Sequence changes in a minibinder against a Mesorhizobium uracil-DNA glycosylase-like protein

The target was a uracil-DNA glycosylase-like domain-containing protein from Mesorhizobium. Its binding site combined a largely hydrophobic helical surface with neighbouring loops rich in arginine.

Target sequence: MDAAEVIVEAIRQIPSGSGLFNHYESYEAACEDADAPKLRRHNLGLYVRSFIERQPADLWIAEAPSRYGARWSGVPFTHQGNLKEMAEMLGLPNSFAVPTRDPESGASRTSLAIWEIFPRPMPLLWNVVMLHPFKLRNGQIRNAETTREHHELCRESLTLVLDTFRPKRIIAIGSVSAKALGRMGVPVRQVAHPRRNRHHLFWADMKKLGIGRSCSPF

Starting binder, 94 residues: EELTPEEEEKFQKILEKVLELMRKIEEEKEESDEEDEDENEEVNRYLAIIIRQLRGLRKSQLKRVIKALKKNFPGSEDAQYVIGFVQFYIELRN

The predicted pose of the binder on its target:
Amino acid sequence: MDAAEVIVEAIRQIPSGSGLFNHYESYEAACEDADAPKLRRHNLGLYVRSFIERQPADLWIAEAPSRYGARWSGVPFTHQGNLKEMAEMLGLPNSFAVPTRDPESGASRTSLAIWEIFPRPMPLLWNVVMLHPFKLRNGQIRNAETTREHHELCRESLTLVLDTFRPKRIIAIGSVSAKALGRMGVPVRQVAHPRRNRHHLFWADMKKLGIGRSCSPF
Amino acid sequence: EELTPEEEEKFQKILEKVLELMRKIEEEKEESDEEDEDENEEVNRYLAIIIRQLRGLRKSQLKRVIKALKKNFPGSEDAQYVIGFVQFYIELRN
Repeated sequence: MDAAEVIVEAIRQIPSGSGLFNHYESYEAACEDADAPKLRRHNLGLYVRSFIERQPADLWIAEAPSRYGARWSGVPFTHQGNLKEMAEMLGLPNSFAVPTRDPESGASRTSLAIWEIFPRPMPLLWNVVMLHPFKLRNGQIRNAETTREHHELCRESLTLVLDTFRPKRIIAIGSVSAKALGRMGVPVRQVAHPRRNRHHLFWADMKKLGIGRSCSPF
Repeated sequence: EELTPEEEEKFQKILEKVLELMRKIEEEKEESDEEDEDENEEVNRYLAIIIRQLRGLRKSQLKRVIKALKKNFPGSEDAQYVIGFVQFYIELRN
């Protein structure tokens, strides 16, 4: 198996449970077909392989995928509706699959702020927890904060990513990812998370790291 | 900041669309019991469309968008979210 297949398989093997849903192995029959996890693994494999070939200088790492983006696409920080644009930015000749035939709309507010400042070449985007942390409220699935147990379950796959890519700089988006990496002894540069109208703080922190102005959307 | 009549008409259509989508956002929030801003799928969809409308505007047009948003949606957190993007775009044009 190549390095991309090793990373994807390590993630697929992480058990669902304790408030984690492994969307690389399991699916929600109410809104997607049984092949959706396979399509998400295909997408993640393509994504990871593109960075093996390019060797990213930066890793940008946040807490976990959102139910309104990567939970469905399998690609970090990427809603299914943006998969074609992500493939173009990565120079991929074969587009990502669309795992959910009737996807929920929208990008998360977090991804909207982050997508405004993607540099060239693209950084590797990742999450400390690559599975979907959830809770139930009135029978509905909601995003949840990750736990230490979740971080431990994902430690092996994250270690594989760090060993494979050996990024020169690791930017932790928000305190949860910074603390998780700190517990692993991994030095990071922490930036403000763009949640709750904090996108100005996020952009200002990234600008101090040299990211943003050179990446004008026009 | 000297728009031709054709450019001004195009801008007014963009502004009208932005204000319409903002009204839909406020209406959606009144009907929703969701407390976390990031959990409202429809609001996030409308915000994404608004942001795409604004990316191509010139600095003077962006300043007019800010004025219109403050006038029509005083105290709206989602209007402030959009204004944050507009201010960012203005800074990029300096």

Initially, an acidic binder loop paired with target R109, R142 and R195. Binder helix 2 ran past target Y68, R109 and L112, while helix 4 covered target L112, A113, E116, H199 and W203. All structures and outcomes described here were computed, not measured in a laboratory. Below, residues belong to the binder unless assigned to the target.

1. Together, the I51V and R55K changes decreased the binder's predicted affinity. In helix 2, K55 kept the salt bridge to target E116 but lost arginine's contact with target F218, and the smaller V51 no longer grazed target L112. Reduced packing may explain the decline. The starting sequence remained the working design.

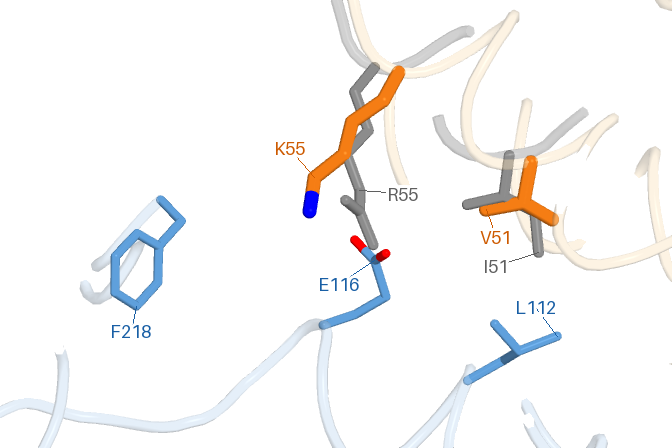
R55K and I51V near target L112, E116 and F218, with old side chains in gray, new ones in orange and target residues in blue. Throughout, dashed lines are the polar contacts of just the one model drawn; the text follows the consensus of the predictions, so the two can differ.

2. According to the prediction, the Y81W variant bound about as well as the working design, and it was not kept. This helix 4 position still rested against target R109, L112 and H199. It lost a hydrogen bond to the target R109 backbone but gained contacts with target N197, apparently an even exchange.

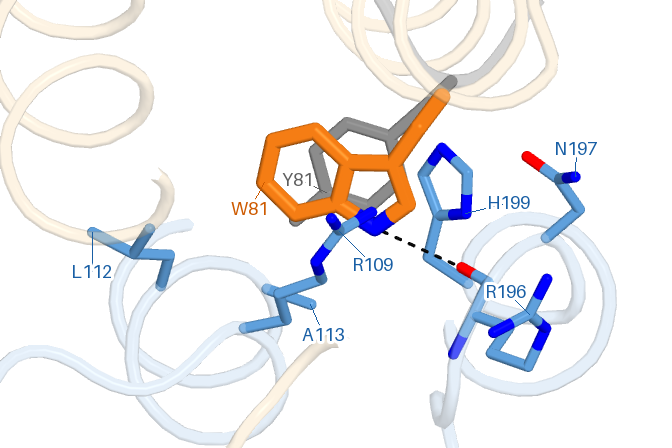
Y81W with target R109, L112, N197 and H199.

3. Given E35L, E42T, R45W and Y89D, the candidate was expected to fall far short of the working design. W45 in helix 2 found new contacts around target H79 and S105, but the binder shifted. D89 in helix 4 lost tyrosine's hydrogen bond and packing with target E116, whose negative charge probably suited aspartate poorly. No single change could be blamed.

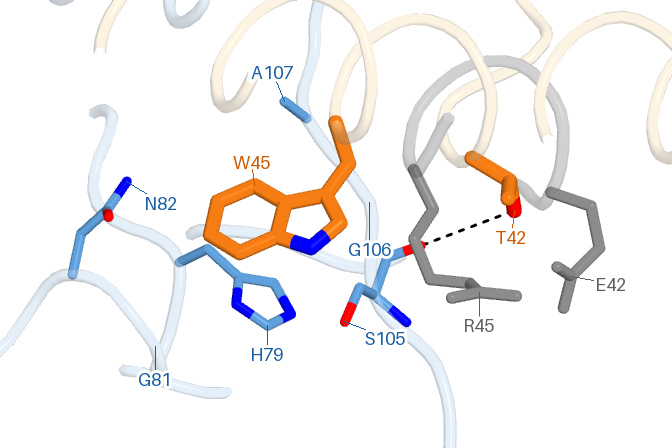
R45W and E42T with target H79, N82, S105 and G106.

4. For predicted binding, the combination of E39N, D78Y, G84M and F85M was strongly detrimental. N39 lost the loop's hydrogen bonds to target N143, and Y78 gave up a salt bridge to target R109. Further along helix 4, M85 covered less of the hydrophobic surface than phenylalanine had. New contacts from M84 to target H199 and H200 evidently did not compensate.

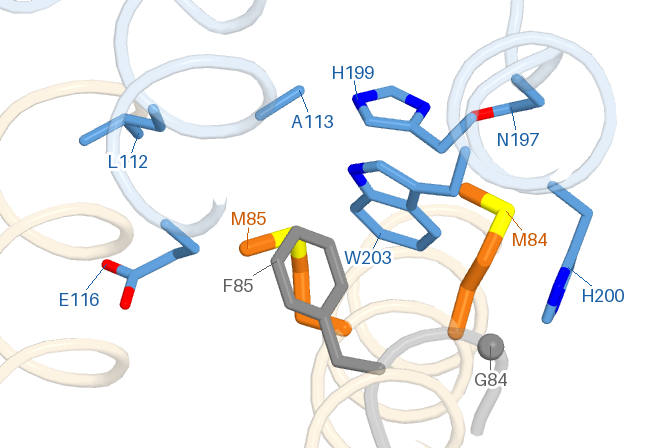
F85M and G84M with target L112, A113, H199, H200 and W203.

5. The E39D, Y81W, G84K and F88Y changes increased predicted affinity, and all four entered the working design. Where glycine had offered almost no contact, K84 lay along target N197, H199 and H200 and hydrogen-bonded to the asparagine's side chain and backbone. Y88 preserved packing with target I117 and W203, while D39 lost hydrogen bonds to target N143. With Y81W neutral alone, K84 was a plausible source of the gain, although it was not isolated.

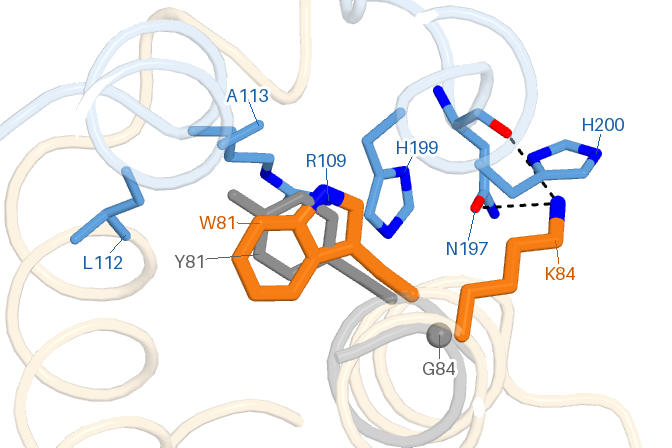
Y81W and G84K with target R109, N197, H199 and H200.

6. The E77L and F85R variant was predicted to bind far worse than the working design, and it could not be placed reliably on the target. F85 had nestled among target L112, A113, E116, H199 and W203. Burying a charged arginine there was probably costly, though replacing E77, whose backbone had bonded to target N197, may have contributed.

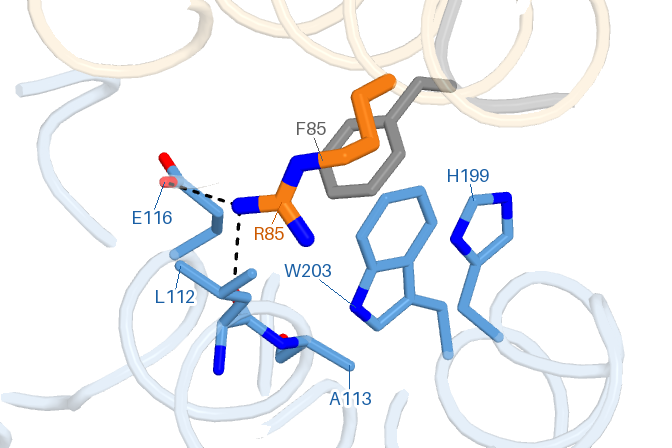
F85R with target L112, A113, E116, H199 and W203.

7. With R55L and L92F, the candidate was expected to trail the working design by a wide margin. L55 still touched target E116 but could not form arginine's salt bridge. Near the end of helix 4, F92 exchanged contact with target R213 for target I117, W203 and G212, while F85 lost target L112. Either the missing charge pair or crowding by the new ring could have been responsible.

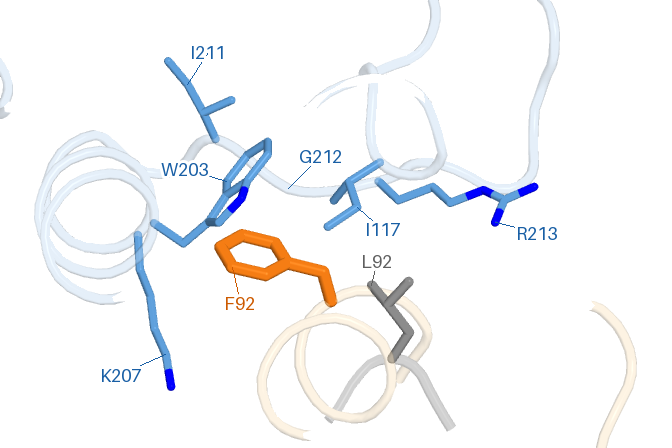
L92F with target I117, W203, G212 and R213, the old binder superimposed on the new pose.

8. The set D39V, A48M, R55T and Y89H was highly detrimental to modelled binding and yielded no dependable arrangement of the complex. It replaced both R55 and Y89, the polar partners of target E116, and enlarged the small A48 beside target L112. Valine also removed a charge from the acidic loop. These effects could not be separated.

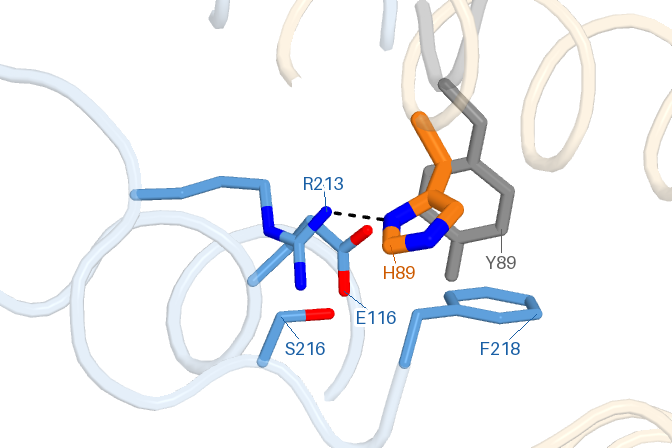
Y89H with target E116, R213, S216 and F218.

9. The E35M, E37R, N44F and L92A changes greatly decreased computed affinity. M35 lost a salt bridge to target R137, R37 found no stable partner, and A92 no longer reached target R213. F44 did settle against target A107 and S108. Making the loop less acidic probably matched it poorly to the target's arginines.

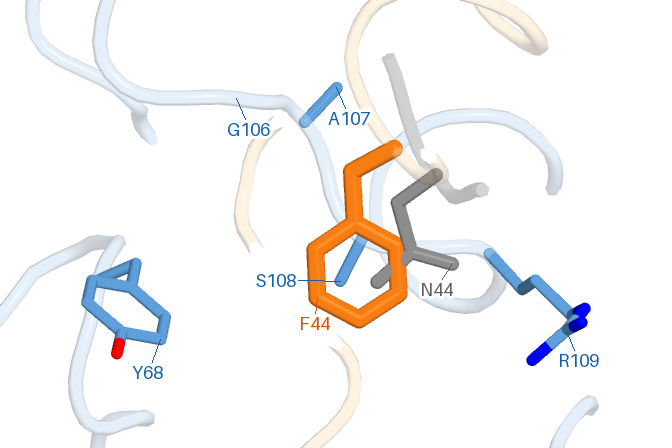
N44F with target A107, S108 and R109.

10. According to the prediction, the E41L variant bound better than the working design, which it replaced. Early in helix 2, glutamate had leaned on target Y68 alone, whereas leucine also reached target E104 and G106. This isolated change suggested that a nonpolar side chain fitted better beside the aromatic ring, perhaps also relieving repulsion from target E104.

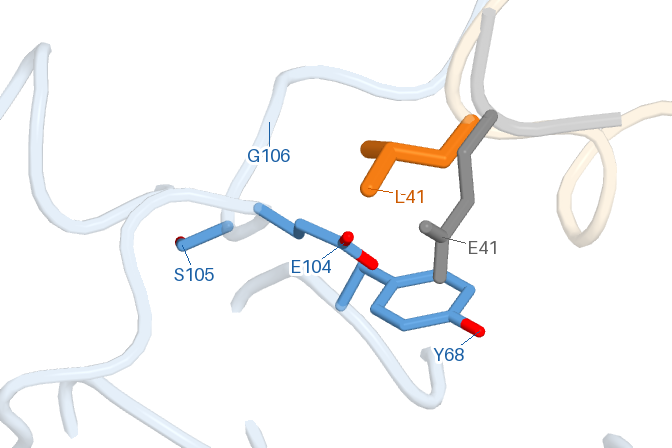
E41L with target Y68, E104, S105 and G106.

11. Given D39R, the candidate was expected to roughly equal the working design, and it was not adopted. The loop residue switched its hydrogen bond from target N143 to target Q140 and approached the like-charged target R142. Neighbouring salt bridges disappeared, while D36 and D38 gained contacts with target Y68. The loop seemed able to absorb this charge reversal by rearranging.

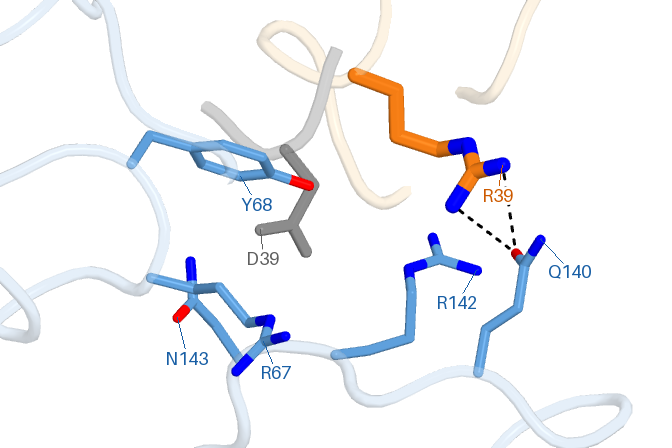
D39R with target Y68, Q140, R142 and N143.

12. For predicted binding, E35D, W81S, K84I and F85S were together severely detrimental, leaving the binder's position unresolved. Small polar serines replaced both rings that had covered target L112 and H199, and isoleucine could not supply lysine's hydrogen bonds to target N197. Stripping this face of helix 4 was a likelier cause than the conservative loop change.

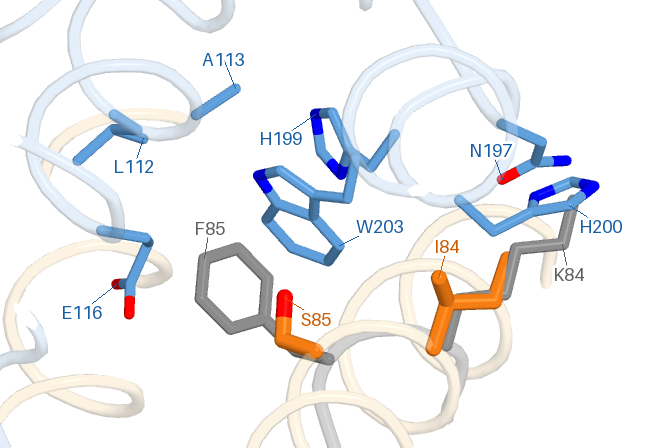
K84I and F85S with target L112, N197, H199 and W203.

13. The D36E and F85G changes sharply reduced predicted affinity. Without a side chain, G85 only skimmed the surface that phenylalanine had filled, and the binder moved on the target. E36 retained its charge but lost the salt bridge to target R195. The vacated hydrophobic site plausibly drove the movement, though the two changes were not separated.

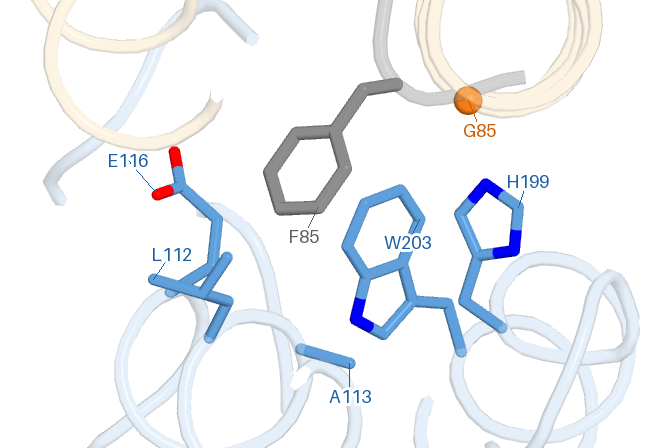
F85G with target L112, A113, E116, H199 and W203.

14. The L41E and R93E variant was modelled as binding worse than the working design. E41 kept target Y68 and hydrogen-bonded to the target G106 backbone, but lost leucine's broader packing. Position 93 gave up only a glancing contact with target P217. The result agreed with candidate 10 in favouring leucine at position 41.

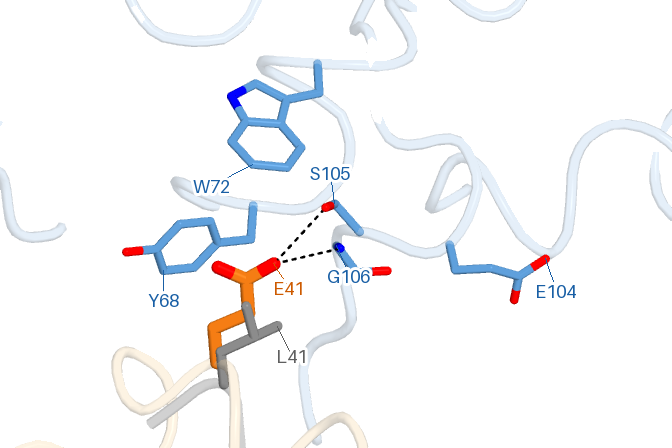
L41E with target Y68, E104 and G106.

15. Given D36Q and F85M, the candidate was expected to fall short of the working design. Uncharged Q36 lost the salt bridge to target R195. M85 held on to target E116 and W203 but not target L112, A113 or H199. As in candidate 4, the flexible methionine appeared to be an incomplete substitute for a flat ring.

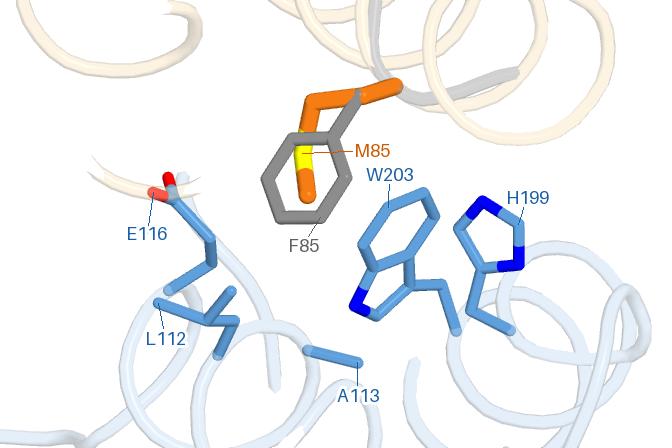
F85M with target L112, A113, E116, H199 and W203.

16. The pairing of D39N and K84L was detrimental to computed binding. L84 touched target N197, H199 and H200 just as lysine had, but made no hydrogen bonds, suggesting that lysine's amino group mattered. However, N39 also traded its hydrogen bond to target N143 for contacts with target Y68 and R142, so the cause remained uncertain.

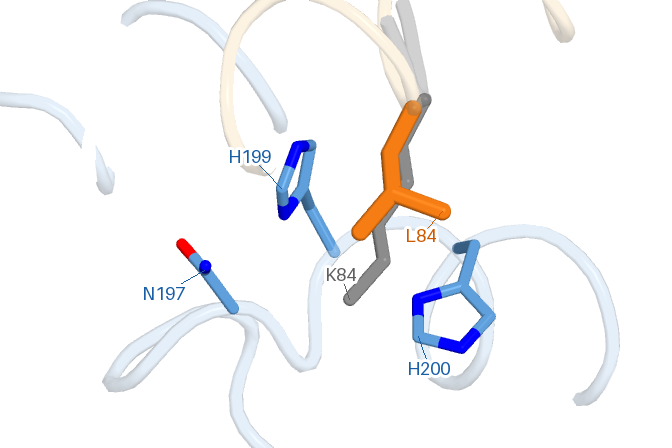
K84L with target N197, H199 and H200.

17. The E37P and G56N changes increased predicted affinity and were carried into the working design. P37 replaced a salt bridge to target R109 with a backbone hydrogen bond to the same residue. Nearby, D33 and D36 gained salt bridges to target R142 and R196, respectively. Proline may have stiffened the loop in a favourable shape. Position 56 made no lasting target contact before or after, although an indirect effect remained possible.

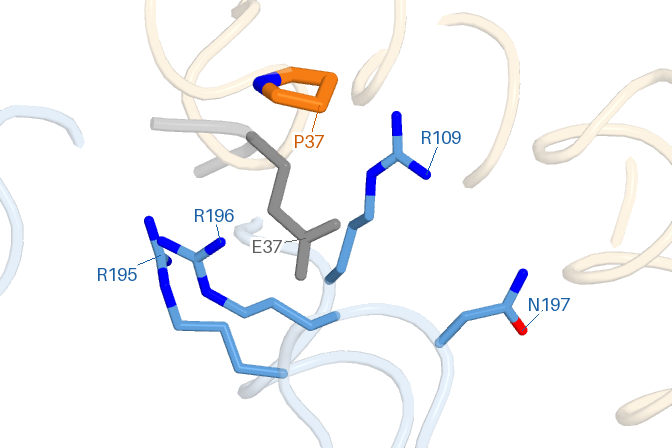
E37P with target R109, R195, R196 and N197.

18. According to the prediction, the N44V variant bound much like the working design, and it was not retained. In helix 2, valine exchanged a hydrogen bond to target R109 for packing against target A107 and S108. Some loop salt bridges also disappeared, and the contacts did not clearly explain why this cost so little.

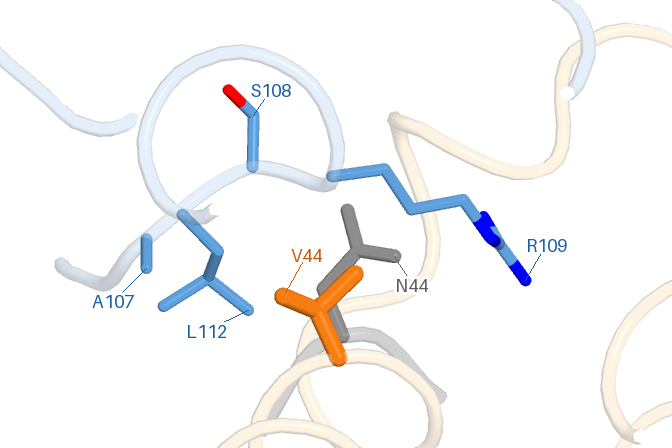
N44V with target A107, S108, R109 and L112.

The best design overall was candidate 17, which carried E37P, E39D, E41L, G56N, Y81W, G84K and F88Y. It was predicted to bind far better than the starting binder, and its interface was modelled with confidence.

Final binder: EELTPEEEEKFQKILEKVLELMRKIEEEKEESDEEDPDDNLEVNRYLAIIIRQLRNLRKSQLKRVIKALKKNFPGSEDAQWVIKFVQYYIELRN

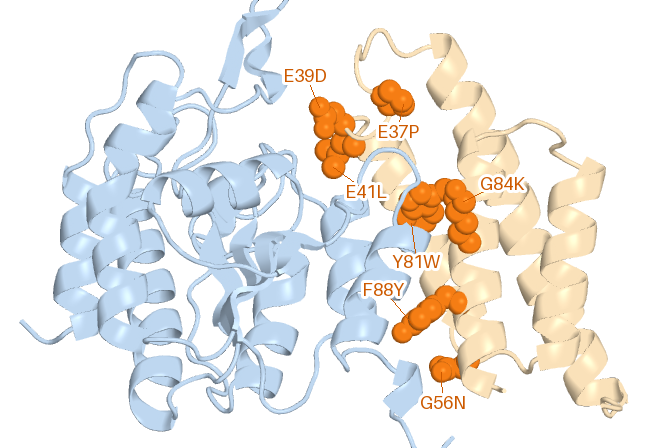
The whole final complex, with the target in pale blue, the binder in pale orange and side chains that differ from the start as orange spheres.

The predictions favoured an aromatic face on helix 4, with F85 filling the site around target L112, A113, H199 and W203, flanked by tyrosine or tryptophan at 81 and a ring at 88. Polar partners bordered this face in the best design: K84 for target N197, D78 for target R109, and R55 and Y89 for target E116. Leucine at 41, against target Y68, was the only gain traced to a single change.

Opposite the target's arginines, the predictions favoured an acidic loop across positions 33 to 39, apparently helped by proline at 37. Position 39 tolerated arginine, and position 44 tolerated valine. The changes to avoid, inferred largely from combined substitutions, were replacing F85 with a small, flexible or charged residue, removing the polar partners of target E116 or N197, stripping the charges at 35 and 36, and returning glutamate to position 41.